Scientist: The target is a cyanovirin-N domain-containing protein from Aspergillus.

Target sequence: MFHRSSKNIRIRHKAGSAMLLADAEDMNGSYTPNCVPLDDLIGVKDGQLVWGGSDFIDSVGAGRIYLEDTQHGPKMVAEVAKGDGSREIQTIELSEKIANVGGRLQYIDR

Starting nanobody, numbered sequentially like the target: QVQLQESGGGLVQPGGSLRLSCAASGTIYSLKSMGWYRQAPGKERELVASIIGEDNISYAESVEGRFTISRDNVKNTLYLQMNSLKPEDTAMYYCRDYLDDSWGQGTQVTVSS

Colleague: Every structure and binding outcome here comes from computation, not measurement.

Scientist: The first step is p.Ser33Gly/p.Arg96Lys. The binder's Ser33, in CDR1, hydrogen-bonds to target Glu68, and its Arg96, in CDR3, forms a salt bridge with target Glu88. Is the variant predicted to bind more strongly or more weakly?

Colleague: Far more weakly, with no reliable pose. Glycine may loosen the loop and lysine may reach the glutamate less well, but their effects can't be separated.

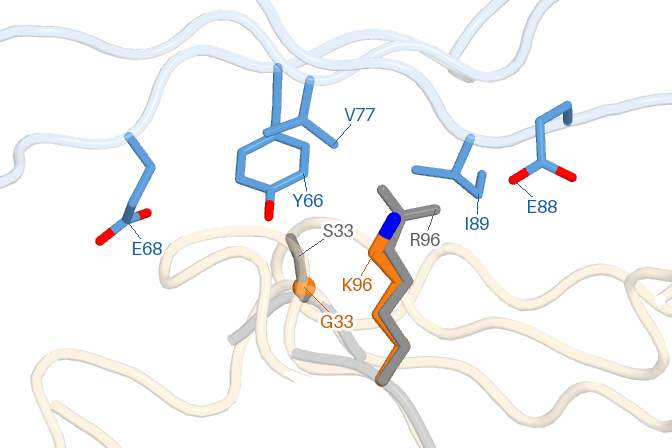
Edits p.Ser33Gly/p.Arg96Lys near target Glu68 and Glu88, with old side chains gray, new ones orange and target residues blue. These views use one predicted model apiece and draw its polar contacts as dashes; only those that persist from model to model count as bonds in the text.

Scientist: Ile57, in CDR2, has no steady target contact. Does p.Ile57Glu raise predicted binding?

Colleague: It doesn't; binding is about flat, so the parent sequence stays. Glu57 only grazes target Arg64. The binder's Asn56 gains hydrogen bonds to target Arg64 and the Gly63 backbone, without evident benefit.

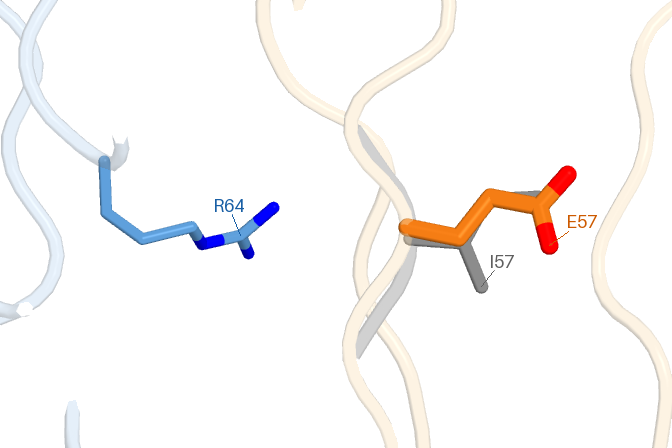
Edit p.Ile57Glu beside target Arg64.

Scientist: Gly53, in CDR2, brushes target Tyr66 and Glu68, while Arg96 pairs with target Glu88. True or false: p.Gly53Ile/p.Arg96Tyr is expected to cost binding.

Colleague: True, a great deal, and the complex can't be placed with confidence. Isoleucine adds bulk and tyrosine removes a charge; either could be responsible.

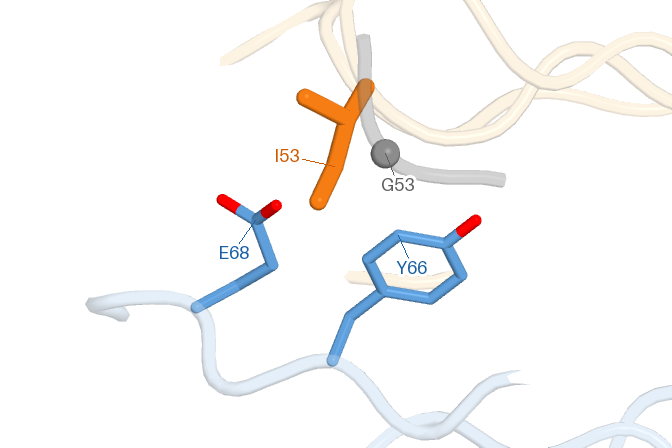
Edit p.Gly53Ile near target Tyr66 and Glu68.

Scientist: In CDR1, Tyr29 rests against target Asp69, Thr70 and Gln71, and Ser33 bonds to target Glu68. Is p.Tyr29Met/p.Ser33Thr favourable for predicted binding?

Colleague: No, unfavourable, and no dependable pose emerges. Losing the ring could weaken contact with that target loop, or threonine's extra methyl could crowd position 33.

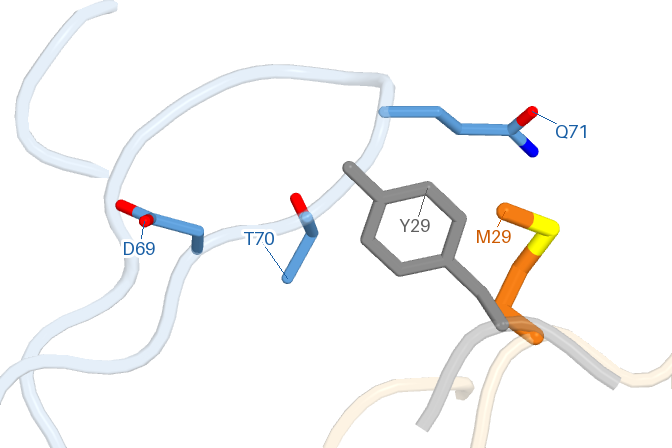
Edit p.Tyr29Met near target Asp69, Thr70 and Gln71.

Scientist: Take p.Gly53Arg alone, where glycine lightly touches target Tyr66 and Glu68. Stronger or weaker in the predictions?

Colleague: Weaker, with the pose uncertain. A nearby glutamate might suit arginine's charge, but there is probably too little room, or the loop needs glycine's backbone freedom.

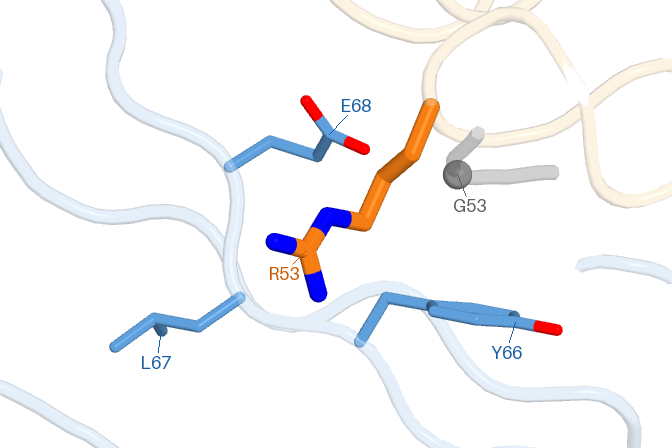
Edit p.Gly53Arg near target Tyr66, Leu67 and Glu68.

Scientist: Ile52, in CDR2, lies against target Tyr66, Val77 and Ile89, and Ile57 has no steady partner. Say whether p.Ile52Leu/p.Ile57Glu raises predicted binding.

Colleague: It does, and this becomes the parent sequence. Leu52 contacts target Arg64 and Ile89, while Glu57 skims Arg64. The binder's Lys32 now meets target Tyr66, Leu47 meets Ile89, and Asn56 bonds to the Gly63 backbone, though Tyr29 leaves Thr70. Since Glu57 alone made no difference, leucine's shape probably helps in this setting, perhaps in concert with the glutamate.

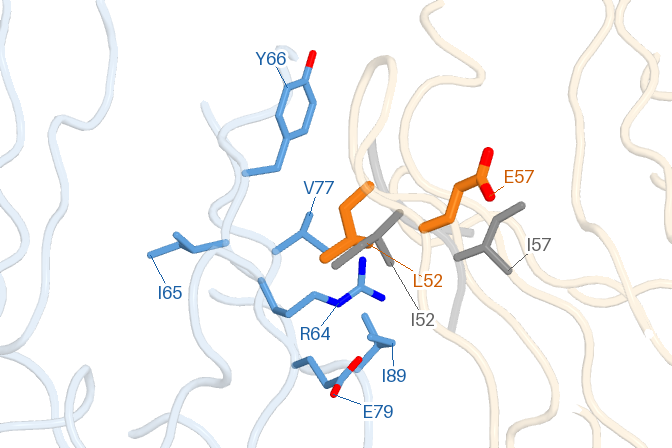
Edits p.Ile52Leu/p.Ile57Glu with target Arg64, Tyr66, Val77 and Ile89.

Scientist: Lys32, in CDR1, touches target Tyr66, and Tyr98, in CDR3, touches target Ile89. True or false: p.Lys32Arg/p.Tyr98Val would lose predicted binding.

Colleague: True, so neither edit is kept. Arg32 forms a salt bridge with target Glu68, and Val98 still reaches Ile89, but the binder's Asn56 loses hydrogen bonds to Gly63 and Arg64. That loss may outweigh the new bridge, though neither edit can be singled out.

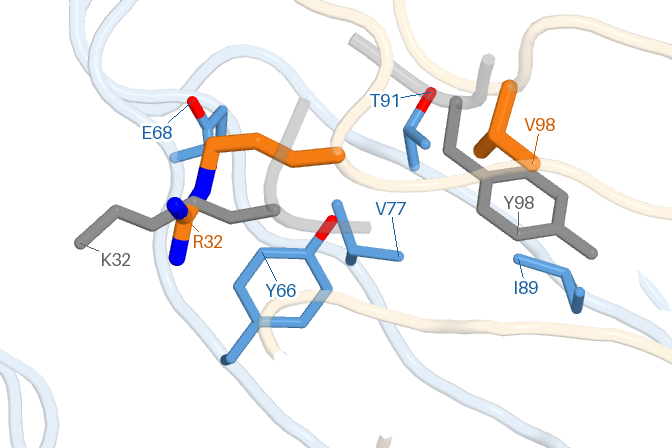
Edits p.Lys32Arg/p.Tyr98Val with target Tyr66, Glu68 and Ile89.

Scientist: Asn56, in CDR2, hydrogen-bonds to the target's Gly63 backbone and to Arg64, which it also leans against. Is p.Asn56Leu a favourable change?

Colleague: No, it is predicted to be very unfavourable, with no trustworthy pose. Leucine is similar in size but has no amide, so the side chain's hydrogen bonds likely anchor this target loop.

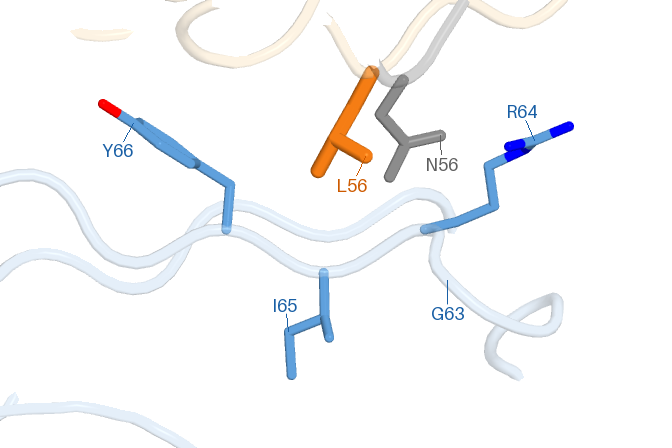
Edit p.Asn56Leu beside target Gly63 and Arg64.

Scientist: Leu52 sits against target Arg64 and Ile89. Does p.Leu52Met give a stronger or weaker binder?

Colleague: Weaker, by prediction. Methionine touches target Arg64, Ile65, Tyr66 and Val77 but not Ile89, and the binder's Ser58 bonds to Glu79. Wider contact doesn't ensure a better fit; a branched, less flexible side chain may suit this patch better.

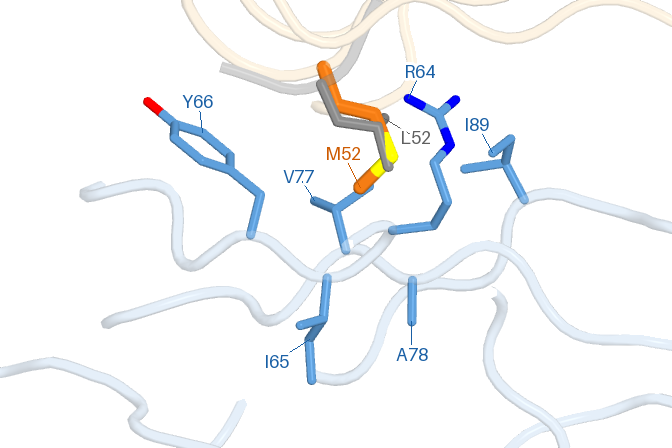
Edit p.Leu52Met among target Arg64, Tyr66, Val77 and Ile89.

Scientist: Ser50, in CDR2, hydrogen-bonds to target Arg64 and contacts Ile89. Does p.Ser50Asp raise binding?

Colleague: It doesn't; predicted binding falls sharply and the pose is unresolved. Aspartate could in principle pair with the arginine, but it would probably bury a charge beside target Ile89 and near the acidic Glu79.

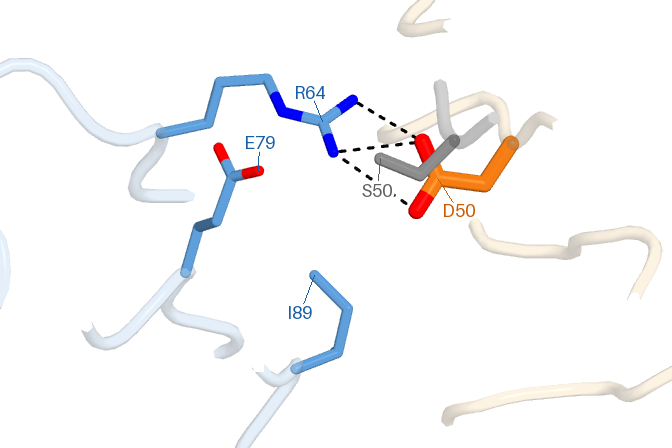
Edit p.Ser50Asp near target Arg64, Glu79 and Ile89.

Scientist: Back to Leu52 and its contacts with target Arg64 and Ile89. True or false: p.Leu52Asp costs predicted binding.

Colleague: True, heavily, and no convincing complex appears. Target Val77 and Ile89 make this patch greasy, so a carboxylate would likely shed its water for little in return.

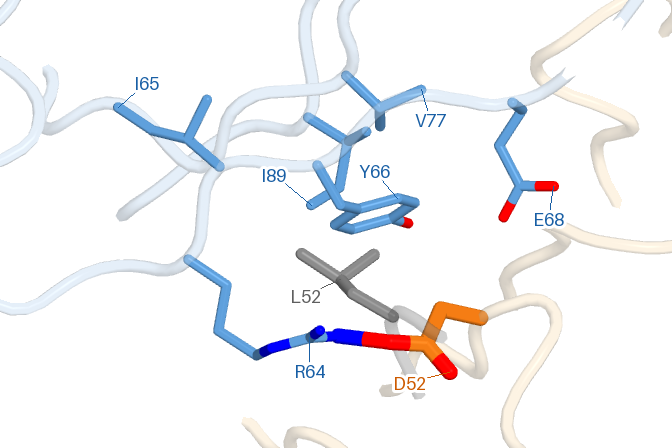
Edit p.Leu52Asp near target Arg64, Val77 and Ile89.

Scientist: Ser58, in CDR2, presses against target Arg64. Is p.Ser58Gly favourable for predicted binding?

Colleague: Yes, favourable, and it joins the parent sequence. Gly58 makes only faint contact with Arg64. The contacts don't explain the gain, though removing the side chain may give the arginine room or let the binder's backbone relax.

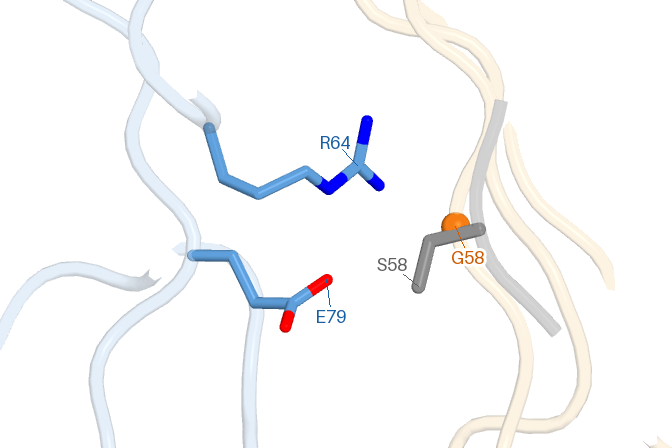
Edit p.Ser58Gly near target Arg64 and Glu79.

Scientist: Ser33 hydrogen-bonds to target Glu68 and touches Val77. Is p.Ser33Ala expected to be stronger or weaker?

Colleague: Stronger, so it is carried forward. Ala33 just brushes target Tyr66. The binder's Tyr29 now meets target Glu68, and Tyr98 gains contact with Val77 and a backbone hydrogen bond to Lys75. Meanwhile Ser30 loses its bond to target Glu68, Leu99 leaves Thr70, and Arg96 loses its salt bridge with Glu88. A small nonpolar side chain may let the surfaces settle well enough to offset those losses.

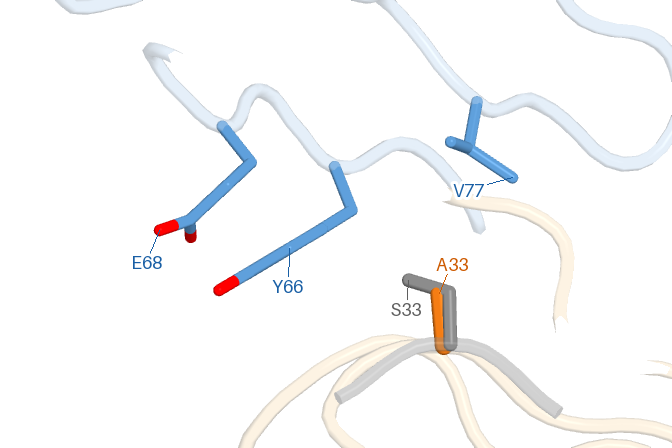
Edit p.Ser33Ala near target Tyr66, Glu68 and Val77.

Scientist: Leu52 still contacts target Arg64 and Ile89. Say whether the reversion p.Leu52Ile raises predicted binding.

Colleague: It doesn't; binding is about level, and leucine stays. Isoleucine touches target Arg64, Ile65 and Val77. Either branched hydrophobic residue seems to serve now, so leucine's earlier advantage may have depended on its surroundings.

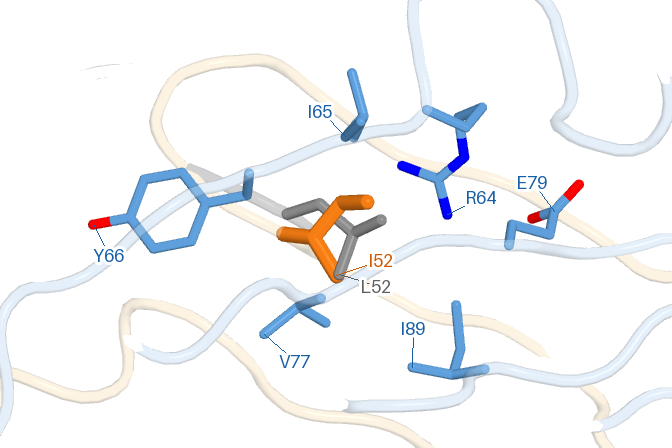
Edit p.Leu52Ile among target Arg64, Ile65, Val77 and Ile89.

Scientist: Ala33 has only a glancing contact with target Tyr66. True or false: p.Ala33Tyr would cost binding.

Colleague: True, predicted binding is lost. Tyr33 lies against target Tyr66, Glu68 and Val77 and hydrogen-bonds to Glu68. But the binder's Tyr29 loses its hold on target Glu68 and the Gln71 backbone, and Lys32 trades Tyr66 for a salt bridge with Glu68. The ring seems to make its contacts by displacing its neighbours.

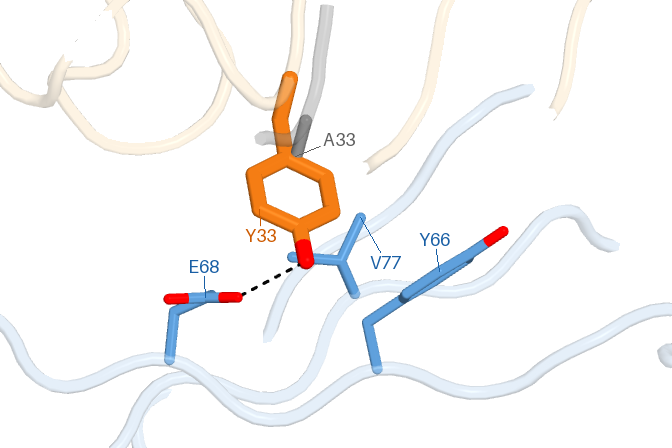
Edit p.Ala33Tyr with target Tyr66, Glu68 and Val77.

Scientist: Ser50 bonds to target Arg64 and sits beside Ile89. Is p.Ser50Tyr a favourable change?

Colleague: No, the prediction is strongly unfavourable. Tyr50 hydrogen-bonds to target Arg64 and Glu79 and touches Ile89, yet the binder's Leu52 shifts from Arg64 and Ile89 to Tyr66, and Tyr29 leaves Glu68. The site probably can't take that bulk without disturbing the wider fit.

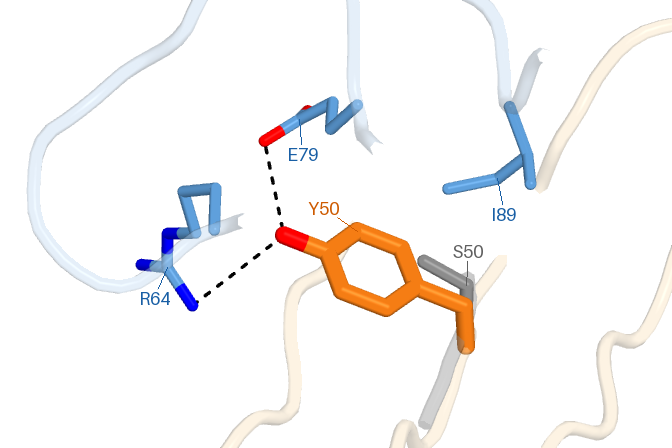
Edit p.Ser50Tyr with target Arg64, Glu79 and Ile89.

Scientist: Tyr98 covers target Val77 and Ile89, and its backbone bonds to Lys75. Is p.Tyr98Asp predicted to be stronger or weaker?

Colleague: Much weaker. Asp98 keeps only the Ile89 contact. The binder's Tyr29 comes away from target Glu68, Thr70 and Gln71, and its Glu44 ends up near the like-charged target Asp84. Swapping a ring for a charge on this hydrophobic patch likely shifts the whole binder.

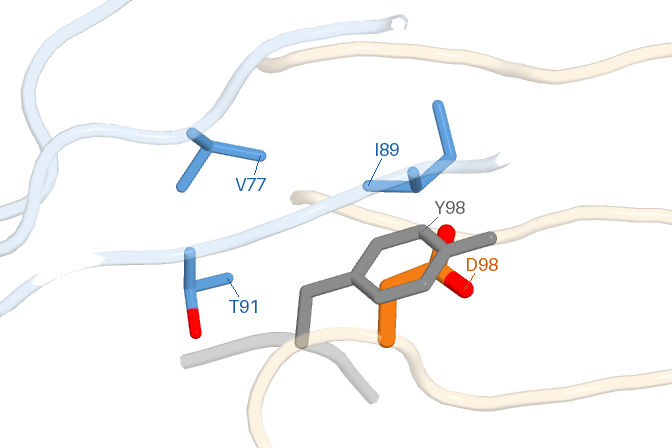
Edit p.Tyr98Asp near target Val77, Ile89 and Thr91.

Scientist: Gly53 just grazes target Tyr66. Does p.Gly53Ser raise predicted binding?

Colleague: It doesn't; it lowers it. Ser53 presses on Tyr66 and the binder's Lys32 pairs with target Glu68, but Tyr29 loses Glu68 and Asp101 loses its salt bridge with target Lys75. Even a small side chain seems to upset the fit here.

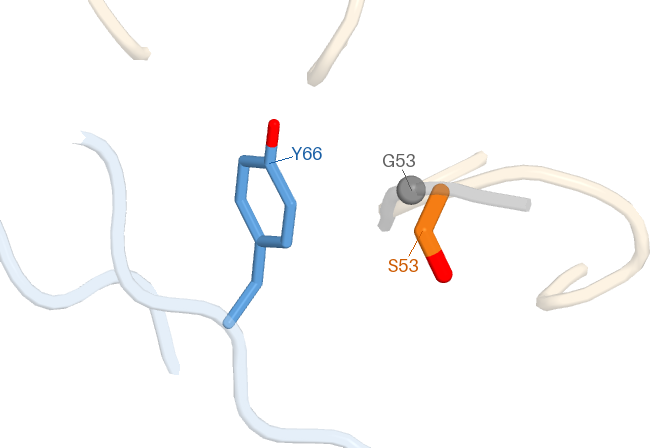
Edit p.Gly53Ser beside target Tyr66.

Scientist: Which design is best overall?

Colleague: The one carrying p.Ser33Ala/p.Ile52Leu/p.Ile57Glu/p.Ser58Gly. It is predicted to bind far better than the starting nanobody, with a confidently modelled interface.

Its sequence: QVQLQESGGGLVQPGGSLRLSCAASGTIYSLKAMGWYRQAPGKERELVASILGEDNEGYAESVEGRFTISRDNVKNTLYLQMNSLKPEDTAMYYCRDYLDDSWGQGTQVTVSS

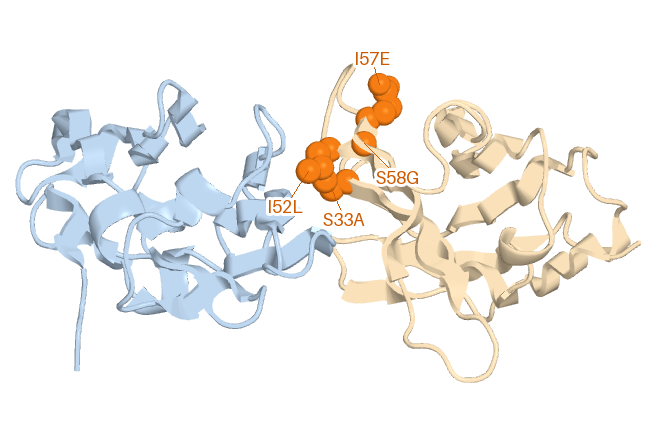
The final complex, with the target pale blue, the binder pale orange and side chains that differ from the start as orange spheres.

Scientist: What does this target want from a binder?

Colleague: The predictions favour hydrophobic cover for the target's strands at Val77 and Ile89: leucine or isoleucine at binder position 52 and tyrosine at 98, supported by the framework's Leu47. Around that they favour polar anchors, with the binder's Asn56 bonding to the target's Gly63–Arg64 loop and a small, neutral Ser50 bonding to Arg64.

The modelled interface also rests on binder Tyr29 at target Glu68, Thr70 and Gln71, Lys32 at Tyr66, Tyr37 at Glu88, and Leu99 and Asp101 at Lys75, though none of these was changed alone.

Elsewhere the predictions favour staying small, with alanine at binder position 33 and glycine at 53 and 58. They argue against aspartate at 50, 52 or 98, large rings at 33 or 50, and losing the amide at 56. An added hydrogen bond or salt bridge is no gain in itself, since several variants make one, lose contacts elsewhere and are predicted to bind more weakly.